How does a binder grip a small oily patch surrounded by charge? On this ATP-dependent Clp protease adaptor protein from Planctomycetota, helices present phenylalanine, tyrosine and valine side chains among glutamates, a lysine and an arginine. A partner has to cover the nonpolar surface while leaving the charged groups either paired or in water.

The target's sequence is: MPSIGVSVTPELETDTETRLAPLFHVVLVDDQEHTYEYVVEMVSKVFRKSSEVSFRHAVEVDGTGRTILQTCALEVAELKRDQVKSYGGDWRLGSVTSMHAELERAE

The starting binder is a nanobody of 116 residues: EVQLVESGGGLVQAGGSLRLFCAASGFTDDVELDAWLRQAPGKRREWVALILLDGSTNYADSVKDRFTISRDNAKNTVSLQMNSLKPEDTAIYFCARQNGDFFILWGQGTQVTVSS

Predicted structure:
């Protein structure tokens, strides 16, 4: 399988195919309506991260106001952002709204 | 009543050492991780060290090679050995424990003050 060329398979070595489109960061934005438990759960389930990685993201978003959850092509990033926005509220706080995620072009 | 209780905080000179302890009562099922976090005055909470069920550990860059997290399952305690302390390490230190259902139990915190 050639290492270049989108037309051969979806299974690619990295080079030109995925580099024709820019990558985006899916950025989780802090708020006061969601608990650590909510963030760990949501990150684990939406982004399929381990308990450790999800906990570290929760601390980072709490500490800095934001955390980069994934860097990927635009279509996938939009899907992930939409999944964050549709996850639901936090019953522990009586919140009915999901957290907010934003897309940020990598580099 | 299930809770985590920190102890061992205090005042120490820069360059000194301190050992914190976190005692857990009653909560031993399905533990995924134990962690130490800290919060300095006017700052948000940050993670310091993690120890996983399998015993593997991770540390924030700011404390690597100076701090060591350990767990004693027989006593149901987690400790944080803090060496080469700096004024920047001054904070309230909290322990936390997470289980497989994403439930997180928090300690109330213990003050560590490092004087220059």
């Amino acid at each position: 399988m050639p290492s270049i060329g989108v037309s051969v398979t979806p299974e690619l070595e990295t080079d030109t195919e995925t580099r024709l489109a820019p990558l985006f960061h899916v950025v989780l934005v802090d708020d006061q309506e969601h608990t650590y438990e909510y963030v760990v759960e949501m990150v684990s389930k939406v982004f399929r991260k381990s308990s450790e990685v999800s906990f570290r993201h929760a601390v980072e978003v709490d500490g800095t106001g934001r955390t980069i959850l994934q860097t990927c092509a635009l279509e996938v990033a939009e899907l992930k952002r939409d999944q964050v926005k549709s996850y639901g509220g936090d019953w522990r706080l009586g919140s009915v709204t999901s957290m907010h995620a934003e897309l940020e072009r990598a580099e | 009543e299930v809770q985590l209780v920190e102890s061992g905080g205090g005042l120490v000179q820069a360059g000194g050492s301190l050992r914190l302890f976190c005692a857990a009562s009653g909560f031993t099922d399905d533990v995924e991780l134990d962690a130490w976090l800290r919060q300095a005055p006017g700052k948000r909470r940050e993670w310091v060290a993690l120890i996983l069920l399998d015993g593997s550990t991770n540390y924030a860059d700011s404390v690597k090679d100076r701090f060591t997290i350990s767990r004693d399952n027989a006593k149901n305690t987690v400790s944080l050995q803090m060496n080469s302390l700096k004024p920047e390490d001054t904070a309230i230190y909290f322990c936390a424990r997470q289980n497989g259902d994403f439930f997180i139990l928090w300690g109330q915190g213990t003050q560590v003050t490092v004087s220059s």

Numbering runs sequentially along each chain and follows no antibody scheme. All structures and binding outcomes here are computed, so experiments might disagree. Each step makes one or more swaps in the baseline, the best design so far, either in its binding loops (CDR1 to CDR3) or elsewhere, and compares the result with that baseline.

The first swap, L50R, replaces a CDR2 leucine lying against target E52, F55 and R56. How does the variant stack up against the baseline on binding?

Prediction: Far behind it. No reliable bound arrangement emerges. A long, positive side chain is probably a poor neighbor for the target's F55 ring and like-charged R56, even with E52 nearby.

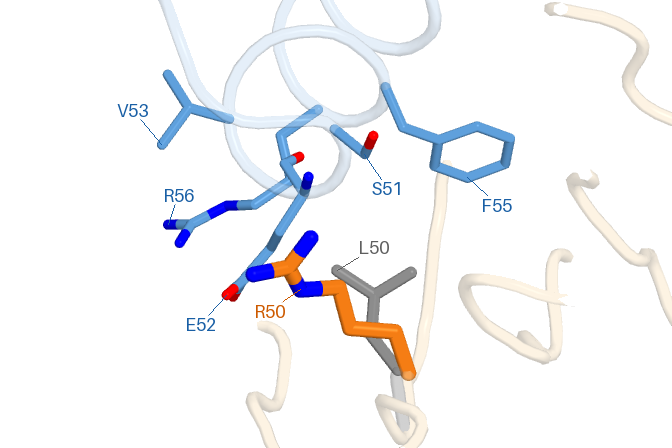
L50R is laid onto the earlier pose near target E52, F55 and R56, with the old side chain gray, the new one orange and target residues blue. These views use one predicted model apiece and draw its polar contacts as dashes; the discussion ignores those that don't recur across predictions.

In CDR3, binder F103 only grazes target E37. Is the F103T variant worse at binding than the baseline?

Prediction: No, it's better, and F103T is carried forward. Threonine grazes the same glutamate, so the contacts do not explain the gain. A small polar group may simply suit a spot where a large ring has little to cover.

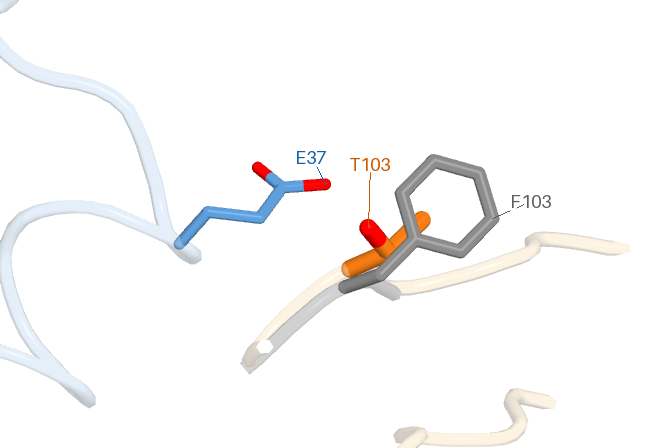
F103T is shown beside target E37.

F102Y adds a hydroxyl to a CDR3 ring resting on target V40, E41 and K45. Plainly put, does it help or harm binding?

Prediction: Neither, really, so the baseline keeps phenylalanine. Tyrosine still meets target V40 and E41, and losing K45 has no evident cost. The two rings seem to do much the same job.

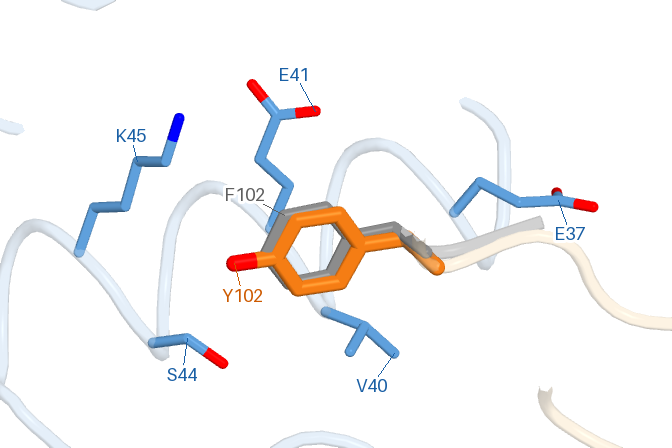
F102Y appears with target V40, E41 and K45.

F102Y+I104P pairs that swap with a proline in CDR3. Binder I104 touches target Y36, E37 and F55 and makes a backbone hydrogen bond to E37. Is binding lower or higher afterward?

Prediction: Much lower, with no dependable pose. Since F102Y alone is neutral, suspicion falls on proline, which restricts the backbone and lacks the amide hydrogen that the bond may require.

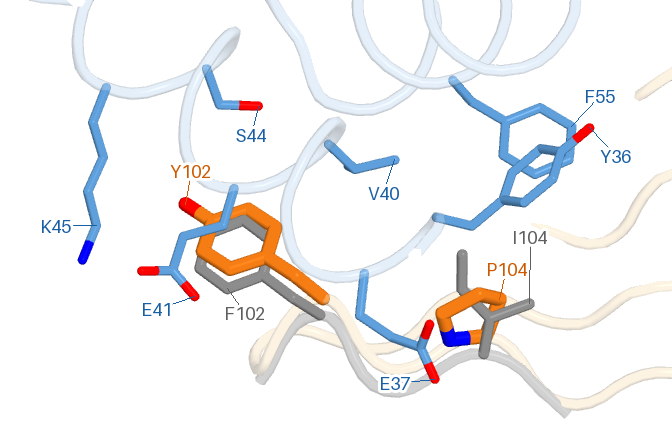
F102Y+I104P is shown with target Y36, E37, V40, E41 and F55.

L33D puts an acid in CDR1, where leucine contacts target S51 and F55. True or false: the variant binds less tightly than the baseline?

Prediction: True, far less tightly. The binder cannot be placed with confidence. Aspartate likely removes nonpolar cover from target F55 and brings a charge that is costly to pull out of water.

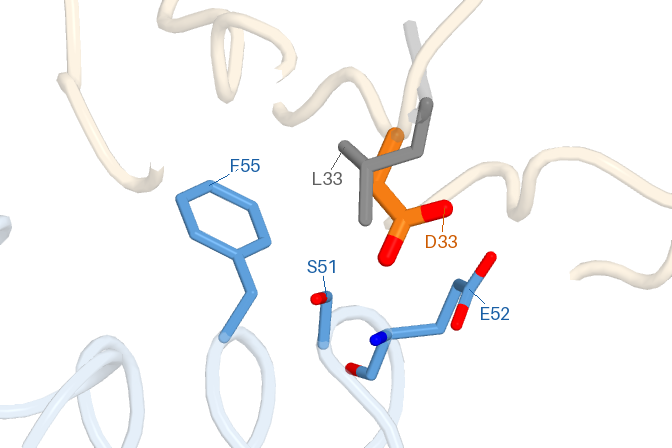
L33D appears beside target S51, E52 and F55.

A96D+I104L alters two CDR3 residues: an alanine that brushes target F55, and the isoleucine against target Y36, E37 and F55. How does the pair compare with the baseline on binding?

Prediction: Far behind, and without a trustworthy pose. A carboxylate near the aromatic ring is a plausible cause, but leucine's different branching could also spoil the fit. Neither swap is tested alone.

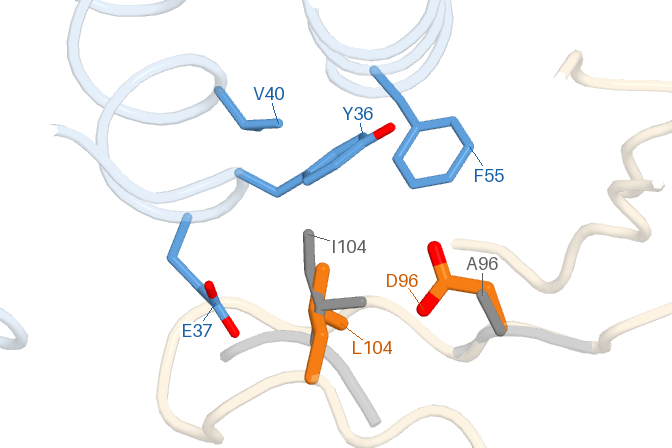
A96D+I104L is laid onto the earlier pose near target Y36, E37, V40 and F55.

L52H+F102W replaces a CDR2 leucine touching target E52 and enlarges the CDR3 ring on target V40, E41 and K45. Is this variant worse at binding than the baseline?

Prediction: Yes, far worse. No convincing complex is available to inspect. Tryptophan may be too bulky, or histidine may fit poorly, and the two effects cannot be separated.

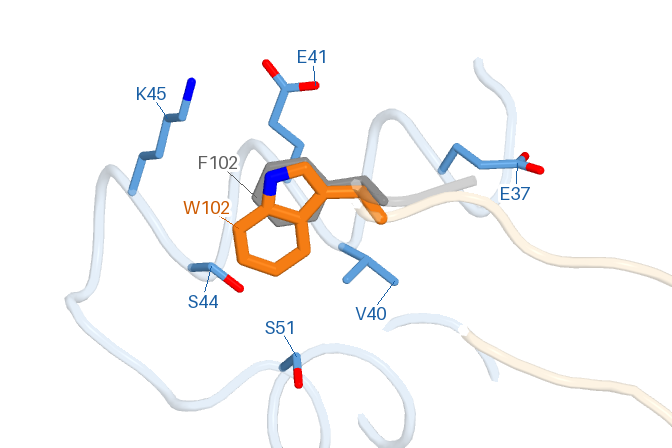
The F102W swap is shown with target V40, E41, S44 and K45.

Binder L53, in CDR2, has no lasting contact with the target. Does L53D help or harm binding?

Prediction: Neither, really, and leucine stays. Aspartate makes no steady contact either. Its charge is presumably tolerated because it can remain in water, away from the interface.

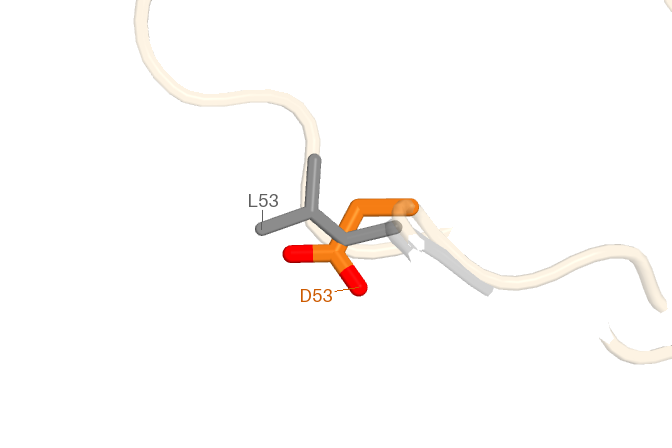
L53D is shown with no target residue close enough to draw.

L33D+N58H combines the CDR1 acid, in place of the leucine on target S51 and F55, with a CDR2 swap. Binder N58 leans on target E52 and hydrogen bonds to it. Is binding lower or higher?

Prediction: Much lower, with the binder's placement uncertain. L33D alone produces a similar collapse, so this says little about histidine at position 58.

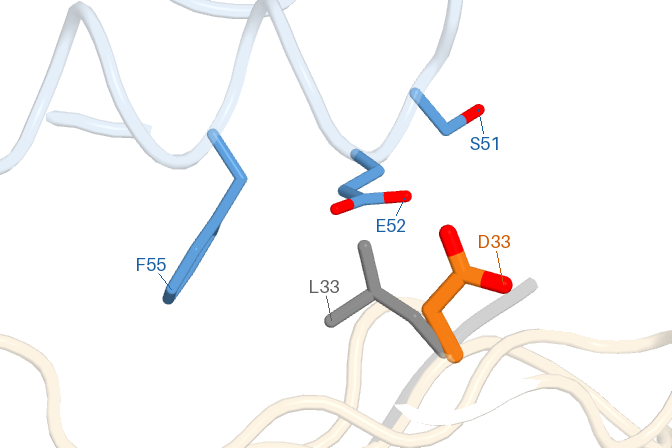
The L33D swap is laid onto the earlier pose beside target S51, E52 and F55.

F102N trades the CDR3 ring on target V40, E41 and K45 for a small amide. True or false: the variant binds less tightly than the baseline?

Prediction: False; binding is roughly equal, and the swap is not kept. Asparagine merely skims target E37, and binder N58 stops packing against target E52. The lost contacts carry surprisingly little cost, suggesting that this ring is dispensable here.

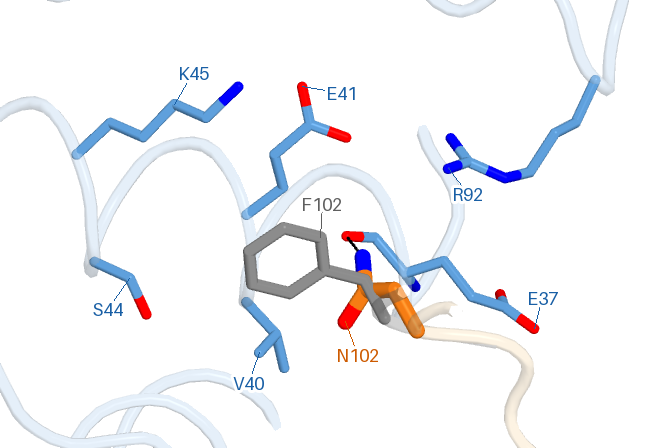
F102N appears with target E37, V40, E41 and K45.

L50V+F102T shrinks both the CDR2 leucine on target E52, F55 and R56 and the CDR3 ring on target V40, E41 and K45. Where does its binding stand against the baseline?

Prediction: Behind it. Valine reaches only target E52, threonine just brushes target E37, and binder E32 and L33 lose their hold on target S51. Because position 102 tolerates asparagine, the shorter reach at 50 is the likelier cause, though it is not isolated.

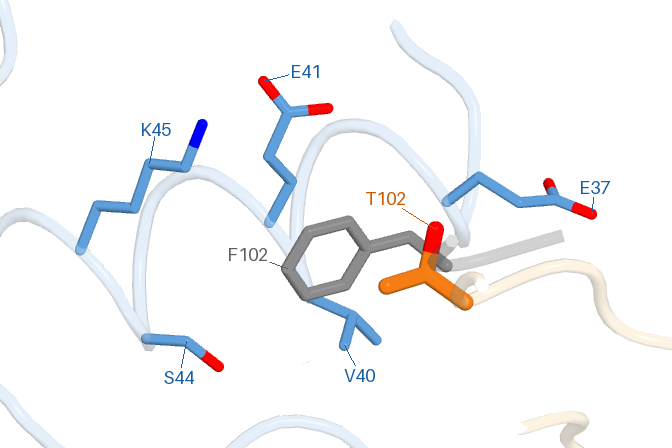
The F102T swap is shown near target E37, V40, E41 and K45.

In CDR3, binder Q98 makes only glancing contact with target V40, S51 and F55. Is the Q98L variant worse at binding than the baseline?

Prediction: No, it's better, and Q98L joins the baseline. Leucine settles against target V40 and S51, probably because its hydrocarbon suits valine better than an amide does. Meanwhile binder L33 shifts from target S51 to E52, and binder N58 keeps only its hydrogen bond to E52.

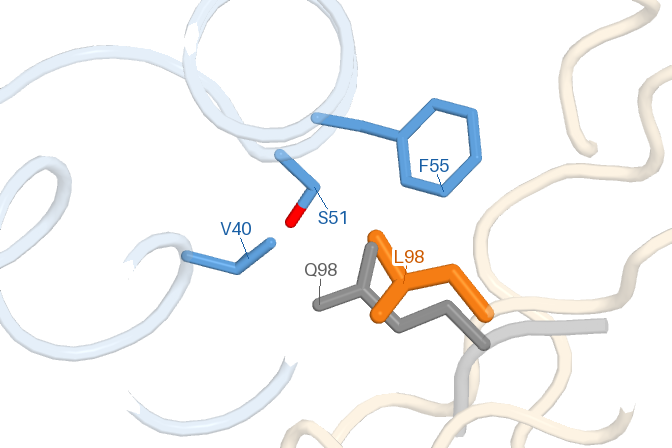
Q98L appears among target V40, S51 and F55.

N58D gives a negative charge to the CDR2 residue that hydrogen bonds to target E52. In plain terms, does that help or harm binding?

Prediction: It harms. Aspartate forms a salt bridge with target R56, and binder R44 gains links to target D30 and the D62 backbone. However, the E52 hydrogen bond disappears, and binder L37, W47 and L50 lose contact with target F55, R56 and E52, respectively. Repulsion from E52 may shift the binder, costing more than the new pairings return.

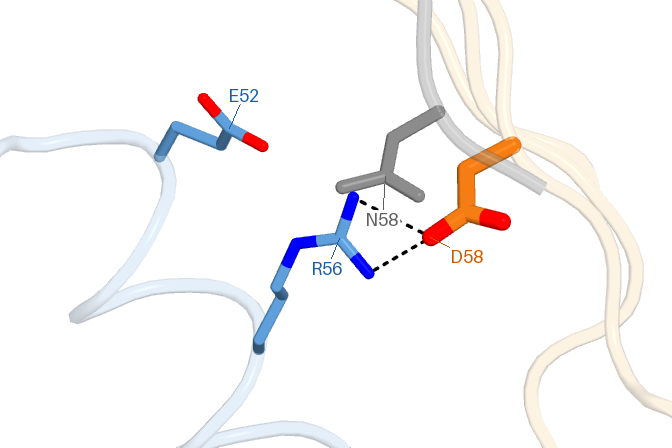
N58D is shown with target E52 and R56.

F102Y returns, now alongside binder L98, with the old ring still on target V40, E41 and K45. Is binding lower or higher?

Prediction: Neither; it is essentially the same, and the baseline stands. Tyrosine keeps those neighbors, while binder R44 loses a hydrogen bond to the backbone of target G63. The hydroxyl again seems to add little.

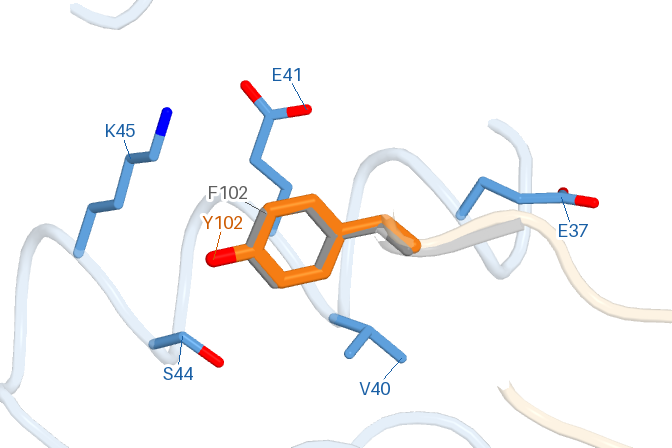
F102Y is drawn beside target V40, E41, S44 and K45.

L52T makes the CDR2 leucine against target E52 smaller and more polar. True or false: the variant binds less tightly than the baseline?

Prediction: False; the two are about equal, and leucine remains. Threonine touches the same glutamate, so this contact apparently needs no large hydrophobic group.

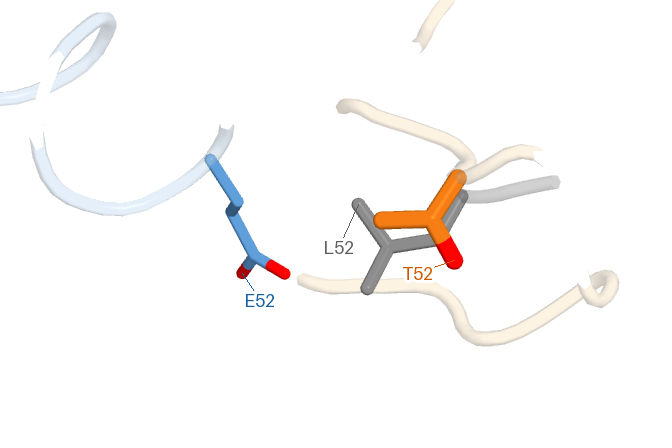
L52T appears next to target E52.

N99L+F102Y changes a CDR3 asparagine with no steady target contact, together with the ring on target V40, E41 and K45. How does the variant stack up against the baseline on binding?

Prediction: Ahead of it, and both swaps are carried forward. Tyrosine retains the ring's contacts, and leucine makes no lasting ones. Since F102Y alone is neutral on this baseline, the gain seems to need N99L, by itself or with tyrosine. The contacts do not explain it, though loop shape might.

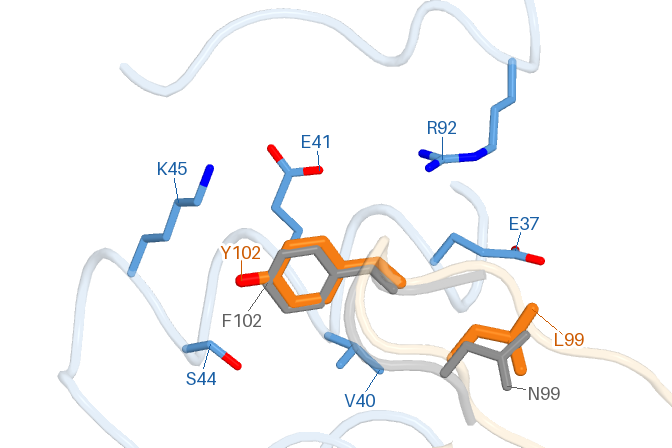
N99L+F102Y is shown with target V40, E41, K45 and R92.

L98F puts an aromatic ring in CDR3 where leucine meets target V40 and S51. Is the variant worse at binding than the baseline?

Prediction: Yes, far worse. Phenylalanine touches the same residues and binder Y102 gains target S44, but binder L50 loses target F55. The larger, stiffer side chain may pry apart the central packing.

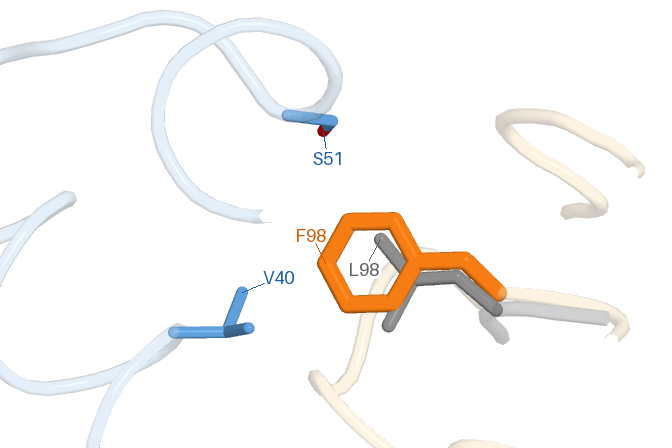
L98F appears beside target V40 and S51.

Y102H replaces the CDR3 tyrosine on target V40, E41 and K45 with a smaller, polar ring. Does it help or harm binding?

Prediction: It harms. Histidine keeps target V40 and E41 but misses K45. Earlier tyrosine and asparagine variants lose that contact without penalty, so the contacts alone do not account for this drop.

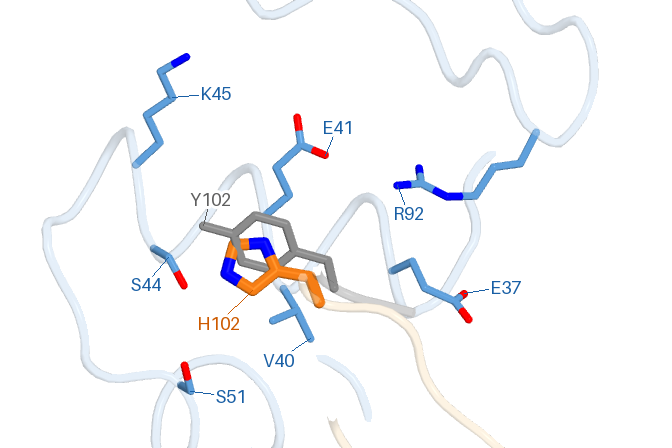
Y102H is shown near target V40, E41 and K45.

A35F+L50Y brings in two rings, replacing a CDR1 alanine on target F55 and the CDR2 leucine on target E52, F55 and R56. Is binding lower or higher afterward?

Prediction: Much lower. Binder F35 touches target F55, while binder Y50 hydrogen bonds to target E52 and R56 but leaves F55. Binder L37 loses target F55 and V59, and binder E32 loses its bond to target S51. Crowding probably outweighs the new hydrogen bonds, though neither swap can be singled out.

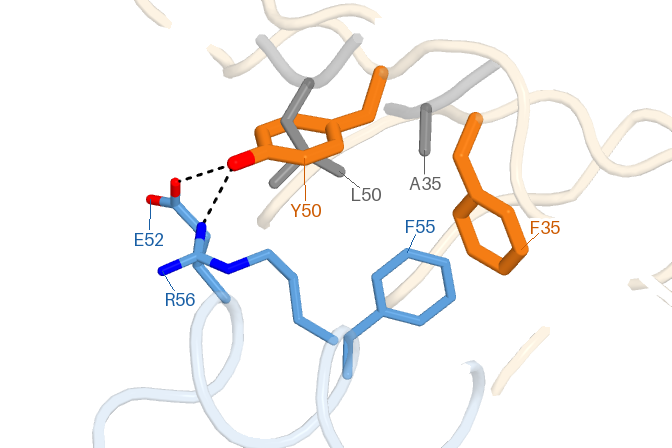
A35F+L50Y appears with target E52, F55 and R56.

The best design overall carries Q98L+N99L+F102Y+F103T, all in CDR3. It is predicted to bind far better than the start, and its interface is modelled with confidence.

Its sequence is: EVQLVESGGGLVQAGGSLRLFCAASGFTDDVELDAWLRQAPGKRREWVALILLDGSTNYADSVKDRFTISRDNAKNTVSLQMNSLKPEDTAIYFCARLLGDYTILWGQGTQVTVSS

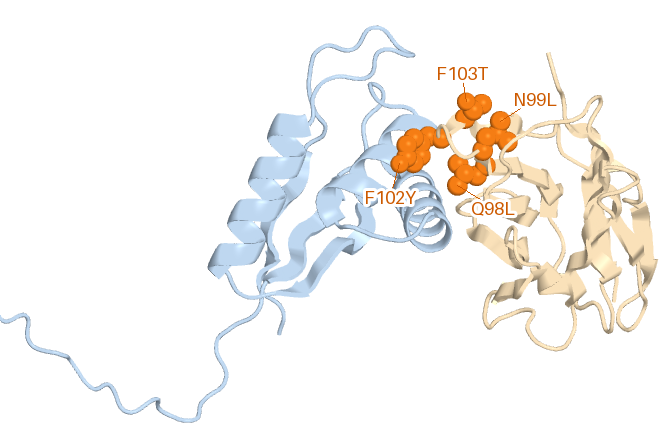
The final complex shows the target in pale blue and the binder in pale orange, with side chains that differ from the start as orange spheres.

What does this target want from a binder? The predictions favor closely fitted nonpolar cover for target F55, supplied by binder L33, A35, L37, L50 and I104. Binder framework residues extend the surface, with W47 on target R56 and V59, W106 on target Y36, and R44 on target G63 and T64. The favored design also keeps hydrogen bonds from binder E32 to target S51, from a neutral N58 to target E52, and from the I104 backbone to target E37.

In the binder's CDR3, the predictions favor leucine over glutamine or phenylalanine at 98, facing target V40 and S51, along with threonine at 103 and leucine at 99 paired with tyrosine at 102. Position 102 tolerates some variety, although histidine falls behind tyrosine. In CDR2, position 52 accepts threonine and 53 accepts aspartate.

The predictions argue against aspartate at binder positions 33 and 58 and arginine at 50. Less certainly, because the swaps come in pairs, they disfavor proline at 104, an acid at 96, a shorter side chain at 50 and added rings at 35 and 50. New salt bridges or hydrogen bonds are not expected to pay when the packing around target F55 is lost in exchange.